User: The target is a phospholipase A2-like protein from Bacillaceae.

Target sequence: MIASSSYQINFEGKLTNVKAVTLLNSEKTLSISYIKVDDFEHVHESFTGKVVEGQVFKGFKVKSGEVLPTFIKEYNGELEMEPKLSDLPINPNYSPDKTIKDQALDWIDGTFCLENEDAGKTYRHCGPGCGDYGSLGGGTPINNLDNCCRAHDRCWHIFGEGDKCCDKELADCIDPYQNQDYWTWLQINTYFEPRGWLC

Starting minibinder: RERGPMSMRAIKELALAMAPIIRAIVNGLPFSLRRVVRAARRRLAALGFTEDEIEDVVDEIRLGYRLVHITFLGPPDDQ

Structure prediction before any mutation:
Amino acid sequence: MIASSSYQINFEGKLTNVKAVTLLNSEKTLSISYIKVDDFEHVHESFTGKVVEGQVFKGFKVKSGEVLPTFIKEYNGELEMEPKLSDLPINPNYSPDKTIKDQALDWIDGTFCLENEDAGKTYRHCGPGCGDYGSLGGGTPINNLDNCCRAHDRCWHIFGEGDKCCDKELADCIDPYQNQDYWTWLQINTYFEPRGWLC
Amino acid sequence: RERGPMSMRAIKELALAMAPIIRAIVNGLPFSLRRVVRAARRRLAALGFTEDEIEDVVDEIRLGYRLVHITFLGPPDDQ
């Protein structure tokens, strides 16, 4: 099975082109994903894989001709095609075959709150633009991960967006709560743990 | 043919082969499937995989190529 998408978002005030391709085998035990992000100043490419082997979920990335493991967890299900790629706000006038030379239409960027799919709940503070200082979410956190995200939002509000010490505190805060929502924990940790290194 | 699940070692080699294929097709860049498959066979042989295991990986590479090619460029001309 294959899913592909090509779209444009407003990420942190920049028009950003995204191309995403995911392959999933028929047994739903192996998924390979390619994501290209282009903000017209930089191009970022990510090639990742996910494997279910026995009752173990293993993640990896391909970088510089090497395969690097990213995570391992217990899992007793099938892989799904990439969740939530379709939930990203998209520029309706974007054409992947042609660059729009003039001003793109103003539209809402990639603002969303993460989902706790196991609990059937939307996070109130985890996600881009999600929280007390964003256009979405806010209020009482749904769990401890969400409360860590709320503290992180407040930290960025006080010390500046992108503050690396705030990112380190978030990565530390979420560590004991992996079992509350492993997928959401993994996304937050993967993005913010490396950023916190230089705190 | 019928075969067991690929080992993690084989899956890593599949991913290494598929990365340049996907990147090239998505970006409209030239590449050679023949060269990619040949490199994969040589790496798998050097890693001690059996001929049957190598063919299983190559079959998955060819399948992945066809899926990506159909999606972005239509059906491949050479079967």

All structures and binding changes here are computed predictions, not laboratory measurements.

The first candidate is V68Y, at a binder valine that touches target I2 and L23. What happens?

Expert: Computed binding goes down sharply, and the binder can no longer be placed reliably on the target. Tyrosine is probably too large for the space beside these two aliphatic side chains. The starting sequence remains the working design.

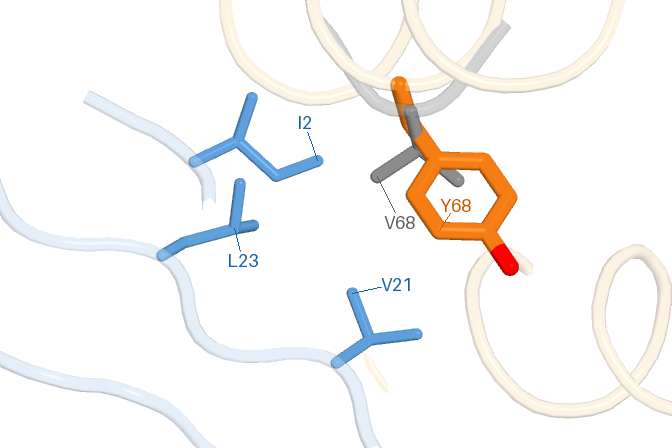
V68Y is overlaid on the starting pose near target I2, V21 and L23, with the old side chain gray, the new one orange and target residues blue. Dashes in these pictures mark polar contacts in a single prediction; the discussion ignores those that don't recur across predictions.

User: What about M6S+M8F? The binder's M6 is in a loop with no lasting target contact, while M8, in helix 1, touches target V51.

Expert: Predicted affinity is essentially unchanged, so neither edit is kept. F8 reaches target F60 as well as V51, and binder S7 gains a hydrogen bond to target E53. Position 8 seems to have room for a ring, though the added contacts bring no clear benefit.

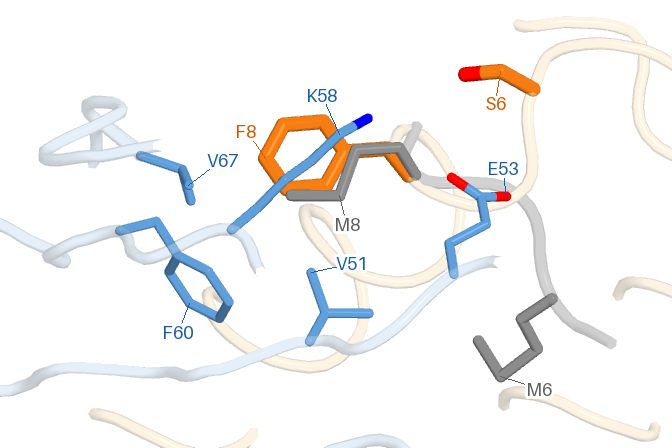
M6S+M8F is shown with target V51, E53, K58, F60 and V67.

User: How does I11V+K12I+M18Y fare? I11 lies against target L30, V51 and F60, K12 meets target V67, and M18 only grazes target L23 and F47.

Expert: Computed binding holds about level, and the working design stays. V11 loses target F60, I12 keeps target V67, and Y18 settles against target L23, L30 and I32. A loss at position 11 may offset a gain at 18, but the effects cannot be separated.

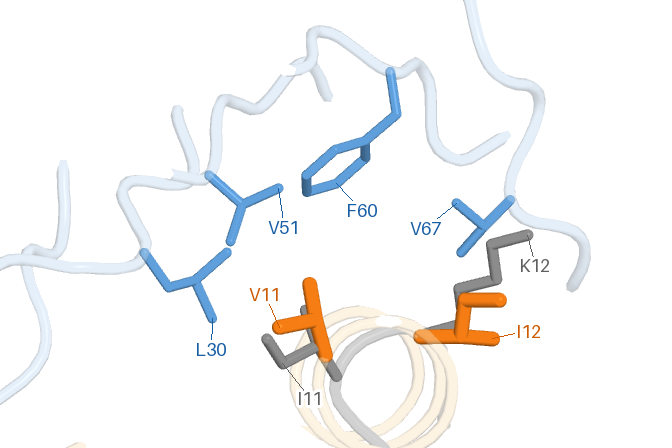
I11V+K12I appears beside target L30, V51, F60 and V67.

User: I22, in binder helix 1, sits among target L23, Y34 and F47. What does I22A do?

Expert: This candidate is expected to be a far weaker binder and is dropped. No dependable bound structure emerges. Alanine probably leaves a hollow where isoleucine fills a hydrophobic patch on the target's strands.

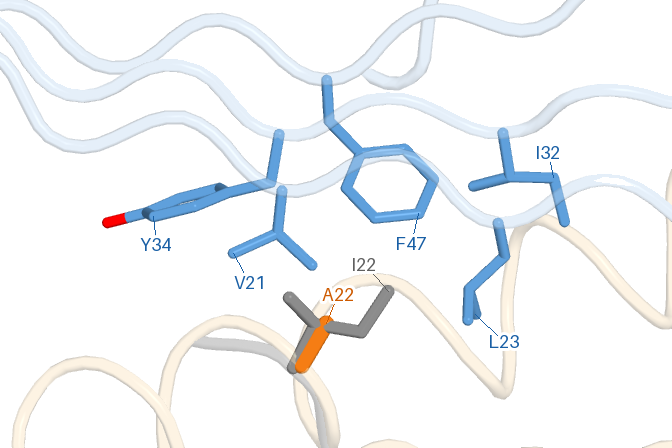
I22A is overlaid on the working design's pose among target V21, L23, I32, Y34 and F47.

User: And L67K, at a helix 3 leucine that rests against target L23?

Expert: Predicted affinity falls steeply, so L67 stays. The binder's placement becomes uncertain, plausibly because a charged group is costly to bury against the target's leucine.

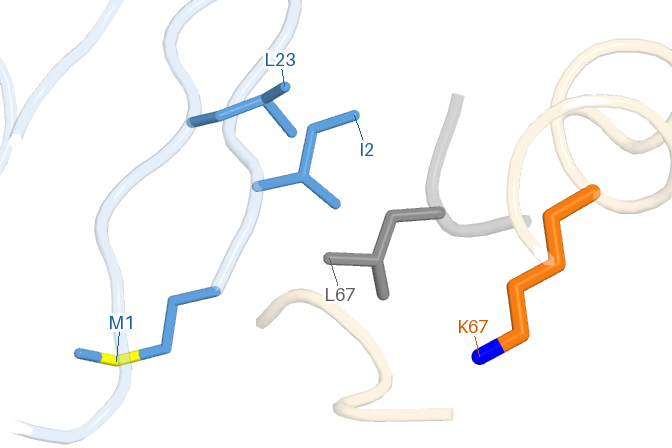
L67K is overlaid on the working design's pose near target M1, I2 and L23.

User: Consider L16D+I22V+F72D. L16 touches target G65, E66 and V67, I22 contacts target L23, Y34 and F47, and F72 meets target S4 and V21.

Expert: Computed binding goes far down, with no trustworthy pose, and the edits are discarded. Two hydrophobic contacts become charged, with position 16 beside the target's acidic E66, while position 22 shrinks. Any of these could contribute.

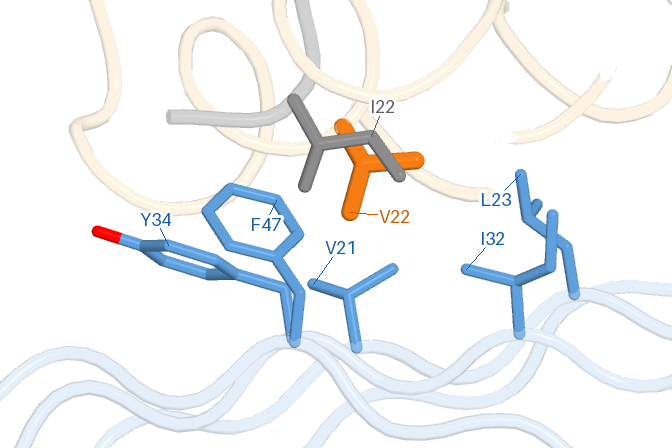
I22V is shown with target V21, L23, I32, Y34 and F47.

User: What comes of A15E+A19N+F72L? A15 faces target F60, A19 faces target F47, and F72 lies by target S4 and V21.

Expert: A much weaker binder is expected, so nothing carries forward. The bound arrangement is unresolved. The alanines may let helix 1 approach the target's rings more closely than larger polar residues can, though losing the F72 ring could matter too.

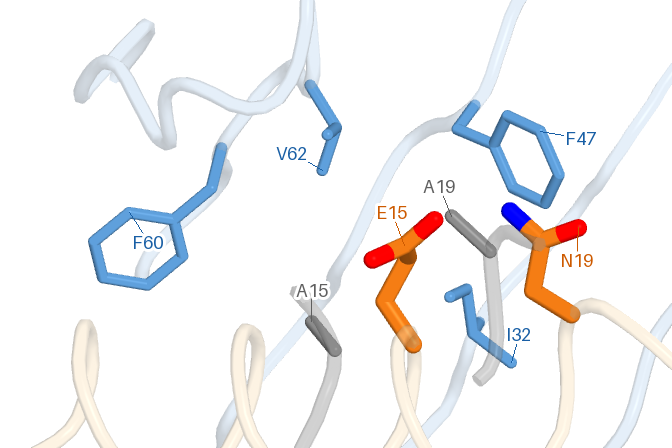
A15E+A19N appears with target I32, F47, F60 and V62.

User: Take K12Y+I22F+R23L. K12 touches target V67, I22 sits among target L23, Y34 and F47, and R23 leans on target Y34 and forms a salt bridge with target E45.

Expert: Predicted affinity falls a long way, leaving the working design as it is. Without a reliable pose the cause is open: phenylalanine may overfill the space at 22, and leucine at 23 cannot form the salt bridge.

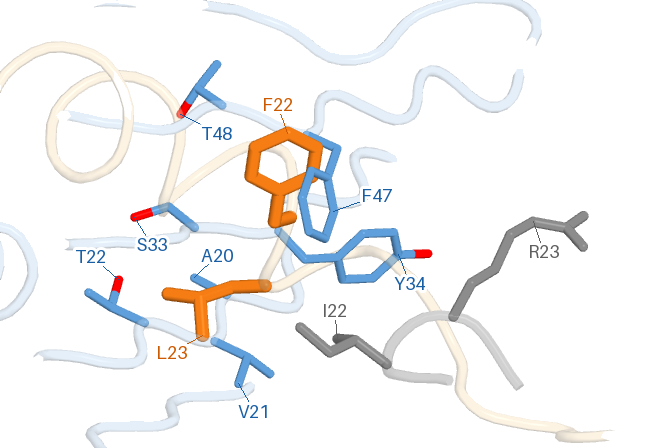
I22F+R23L is overlaid on the working design's pose near target V21, Y34 and F47.

User: What about R23M+L67M, replacing the binder's partners for target Y34 and E45 and for target L23, respectively?

Expert: Computed binding goes down heavily, and the pair is rejected. No convincing complex is predicted. Methionine keeps position 67 hydrophobic, which makes the lost charge at 23 a reasonable suspect, but leucine's branched shape may also count.

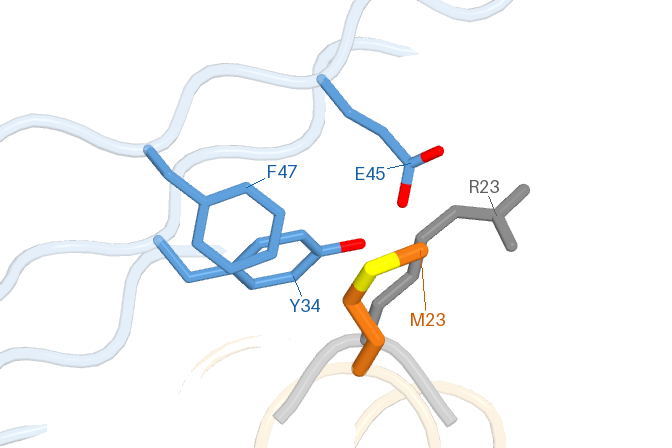
R23M is shown beside target Y34, E45 and F47.

User: How does M8F+K12Y+A15R do? The old residues touch target V51, V67 and F60, respectively.

Expert: It is expected to bind far more weakly and is set aside. Its contacts cannot be read with confidence. Since M8F is tolerated alongside M6S, suspicion falls on the long, charged arginine facing target F60, or on Y12.

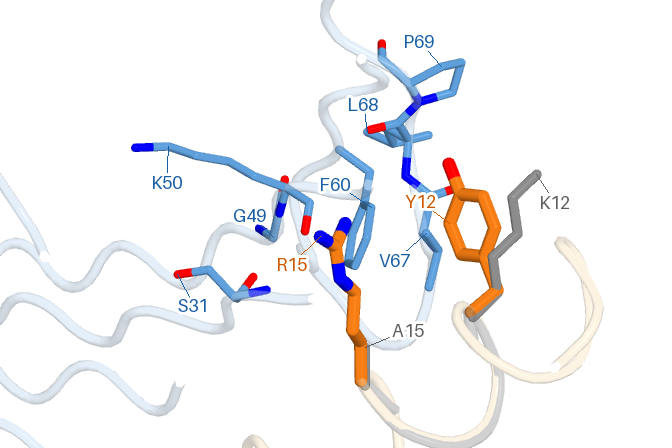
K12Y+A15R is overlaid on the working design's pose near target S31, K50, F60 and V67.

User: And A15Y alone, at the alanine facing target F60?

Expert: Predicted affinity falls sharply, and the binder has no settled position, so A15 stays. Even a ring that could in principle stack with phenylalanine fares badly. Together with the glutamate and arginine candidates, this suggests that position 15 has room only for something small.

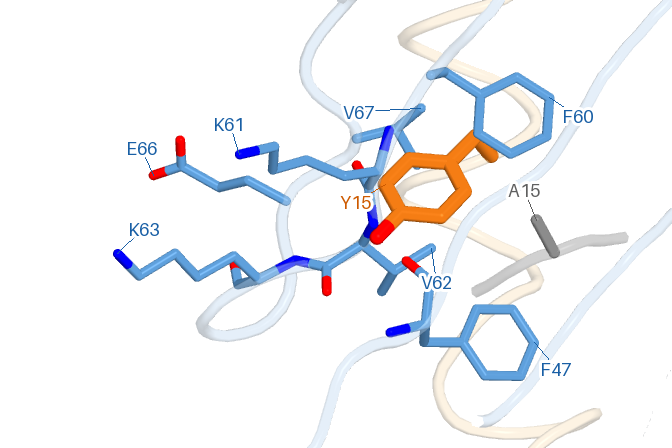
A15Y is overlaid on the working design's pose near target F47, F60, V62 and V67.

User: What happens with R23H+L67D? R23 contacts target Y34 and E45, and L67 contacts target L23.

Expert: Computed binding goes down greatly, and neither edit is retained. The pose is uncertain. Histidine is shorter than arginine and mostly neutral, while aspartate brings charge to a hydrophobic contact, so either could be responsible.

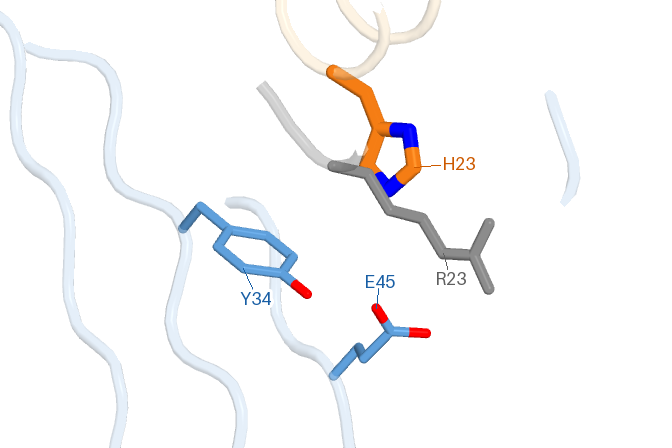
R23H is overlaid on the working design's pose beside target Y34 and E45.

User: How about L67S, at that same contact with target L23?

Expert: Predicted affinity falls, though less drastically than with lysine, and the working design is unchanged. Again there is no reliable placement. Serine adds no charge, so losing the leucine's hydrophobic bulk appears costly in itself.

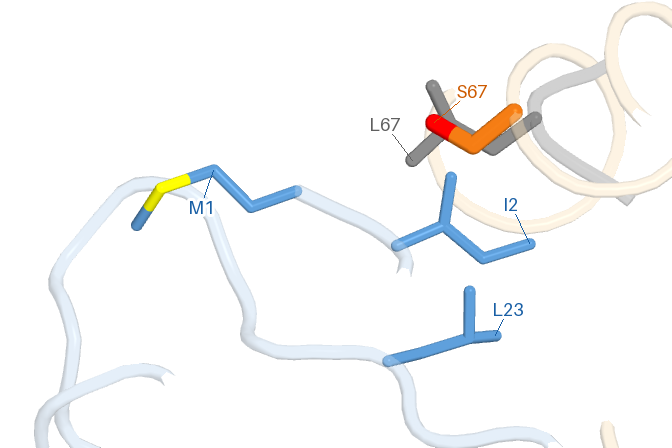
L67S is shown with target M1, I2 and L23.

User: What does I11Q+K12F do? I11 touches target L30, V51 and F60, and K12 touches target V67.

Expert: Computed binding goes up, and this candidate becomes the working design. Q11 forms a hydrogen bond with target T29 while staying against target L30 and V51. F12 spreads across target V51, K58, F60 and V67, and the backbone of binder M8 gains a hydrogen bond to target E53. The ring seems to take over the hydrophobic patch while glutamine suits its polar edge, but neither edit can be credited alone.

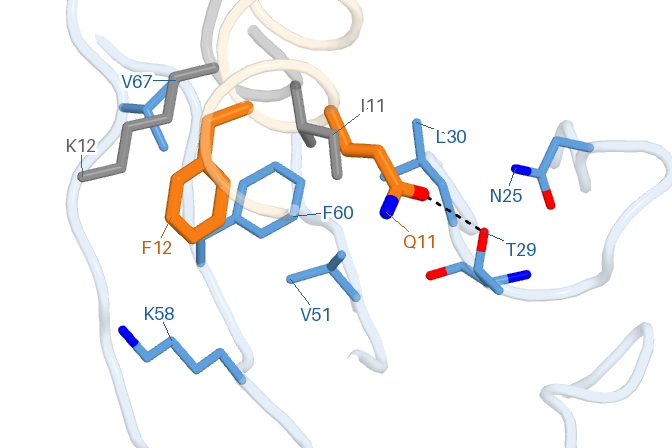
I11Q+K12F appears with target T29, L30, V51, K58, F60 and V67.

User: On that background, what about M18F+A39D+H69R? M18 now touches target I32, while A39 in helix 2 and H69 in helix 3 have no regular target contact.

Expert: This is expected to be a much weaker binder, so the edits are not adopted. F18 touches target L23 and I32, binder I22 gains target V21, and D39 and R69 make no lasting contact. These contacts do not explain the loss.

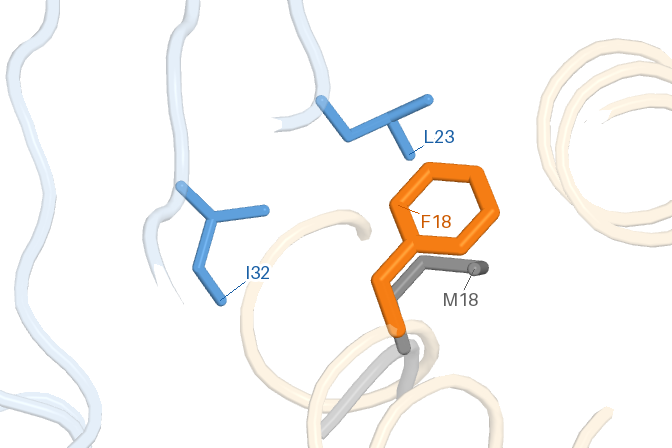
M18F is shown beside target L23 and I32.

User: And P5K+P20R+R23K? Neither P5, in a loop, nor P20, in helix 1, steadily touches the target. R23 lies against target Y34 and F47 and pairs with target E45.

Expert: Predicted affinity rises, and all three edits join the working design. K23 keeps the salt bridge and the contact with target F47, K5 just brushes target E27, and R20 finds no steady partner. Binder Q11 gains a hydrogen bond to the backbone of target V52, while binder M18 shifts from target I32 to L23, which binder I22 and V68 stop touching. Removing a proline may make helix 1 more regular, though that edit is not tested alone.

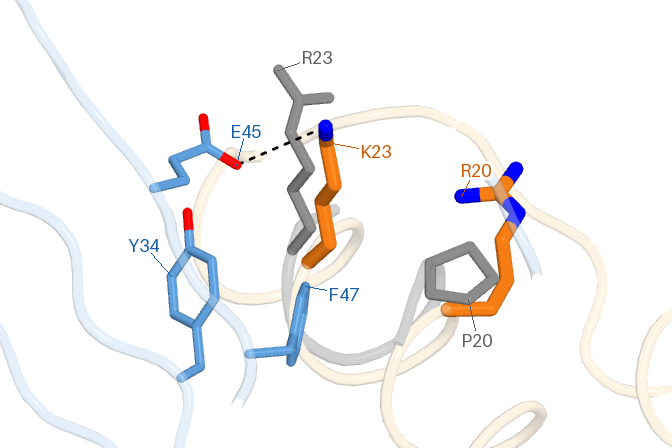
P20R+R23K appears with target Y34, E45 and F47.

User: What does M18F do by itself, with M18 now resting on target L23?

Expert: A stronger binder is expected, and the edit is kept. F18 contacts target L23, N25, L30 and I32, and binder I22 regains target L23. The broad ring probably covers this mostly hydrophobic surface better than methionine does. The earlier loss with M18F may therefore reflect A39D, H69R or the different background.

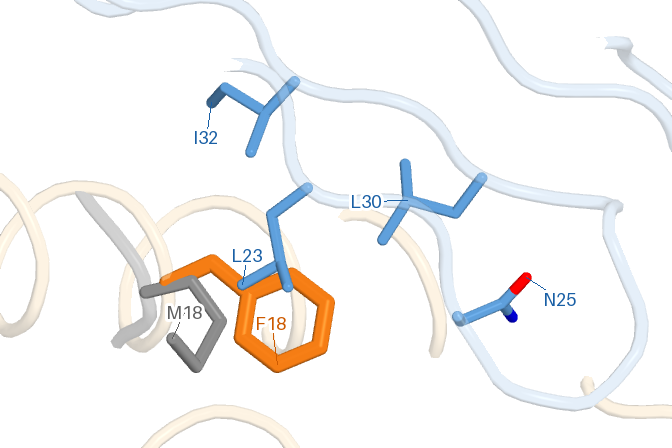
M18F is shown among target L23, N25, L30 and I32.

User: What about Q11F+R43F+F72D? Q11 touches target V51 and forms hydrogen bonds with target T29 and the V52 backbone. R43, in helix 2, has no lasting target contact, and F72 now meets target K19 and V21.

Expert: Computed binding goes down sharply, with no credible pose, and the working design stands. Phenylalanine cannot make the glutamine's hydrogen bonds, and aspartate at 72 removes a hydrophobic contact. Both are plausible causes, and R43F cannot be excluded.

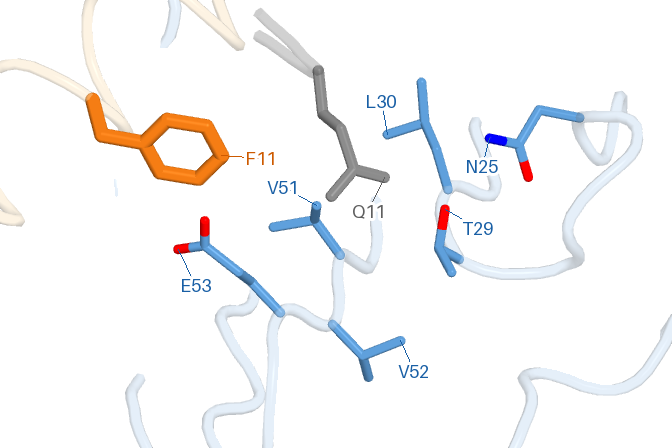
Q11F is overlaid on the working design's pose near target T29, L30, V51 and V52.

User: Which design is best overall, and what does this target want from a binder?

Expert: The best carries P5K+I11Q+K12F+M18F+P20R+R23K, with a confidently modelled interface and predicted affinity far above the start.

Its sequence: RERGKMSMRAQFELALAFARIIKAIVNGLPFSLRRVVRAARRRLAALGFTEDEIEDVVDEIRLGYRLVHITFLGPPDDQ

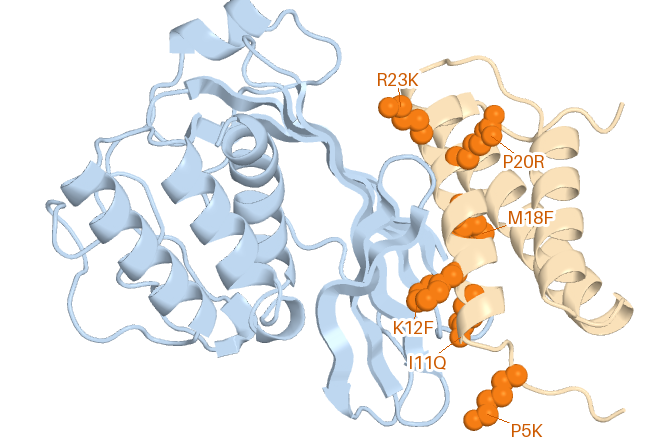
The whole final complex is shown with the target pale blue, the binder pale orange and side chains that differ from the start as orange spheres.

The predictions favor a binder that lays helix 1 along the target's hydrophobic strands, with side chains sized to each site. Phenylalanine suits position 18, over target L23, L30 and I32. In combination with Q11, it also suits position 12, over target V51, F60 and V67. Position 15 favors a small residue against target F60, and position 19 may likewise against target F47. I22 supplies branched hydrophobic bulk, while binder M8, L16 and V26 extend the contact.

Polar partners line the edges: Q11 for target T29 and the V52 backbone, a positive residue at 23 for target E45, and N27, which no candidate alters, for target Y34 and K36. Helix 3 adds binder L67, V68, T71 and F72 against the patch around target I2, V21 and L23, and binder E60 forms hydrogen bonds with target S26.

Single edits argue against tyrosine at 15 or 68, alanine at 22, and a polar or charged residue at 67. With less certainty, because the evidence comes from combined edits, the predictions also favor keeping the charge at 23, keeping the ring at 72, and avoiding proline at 20.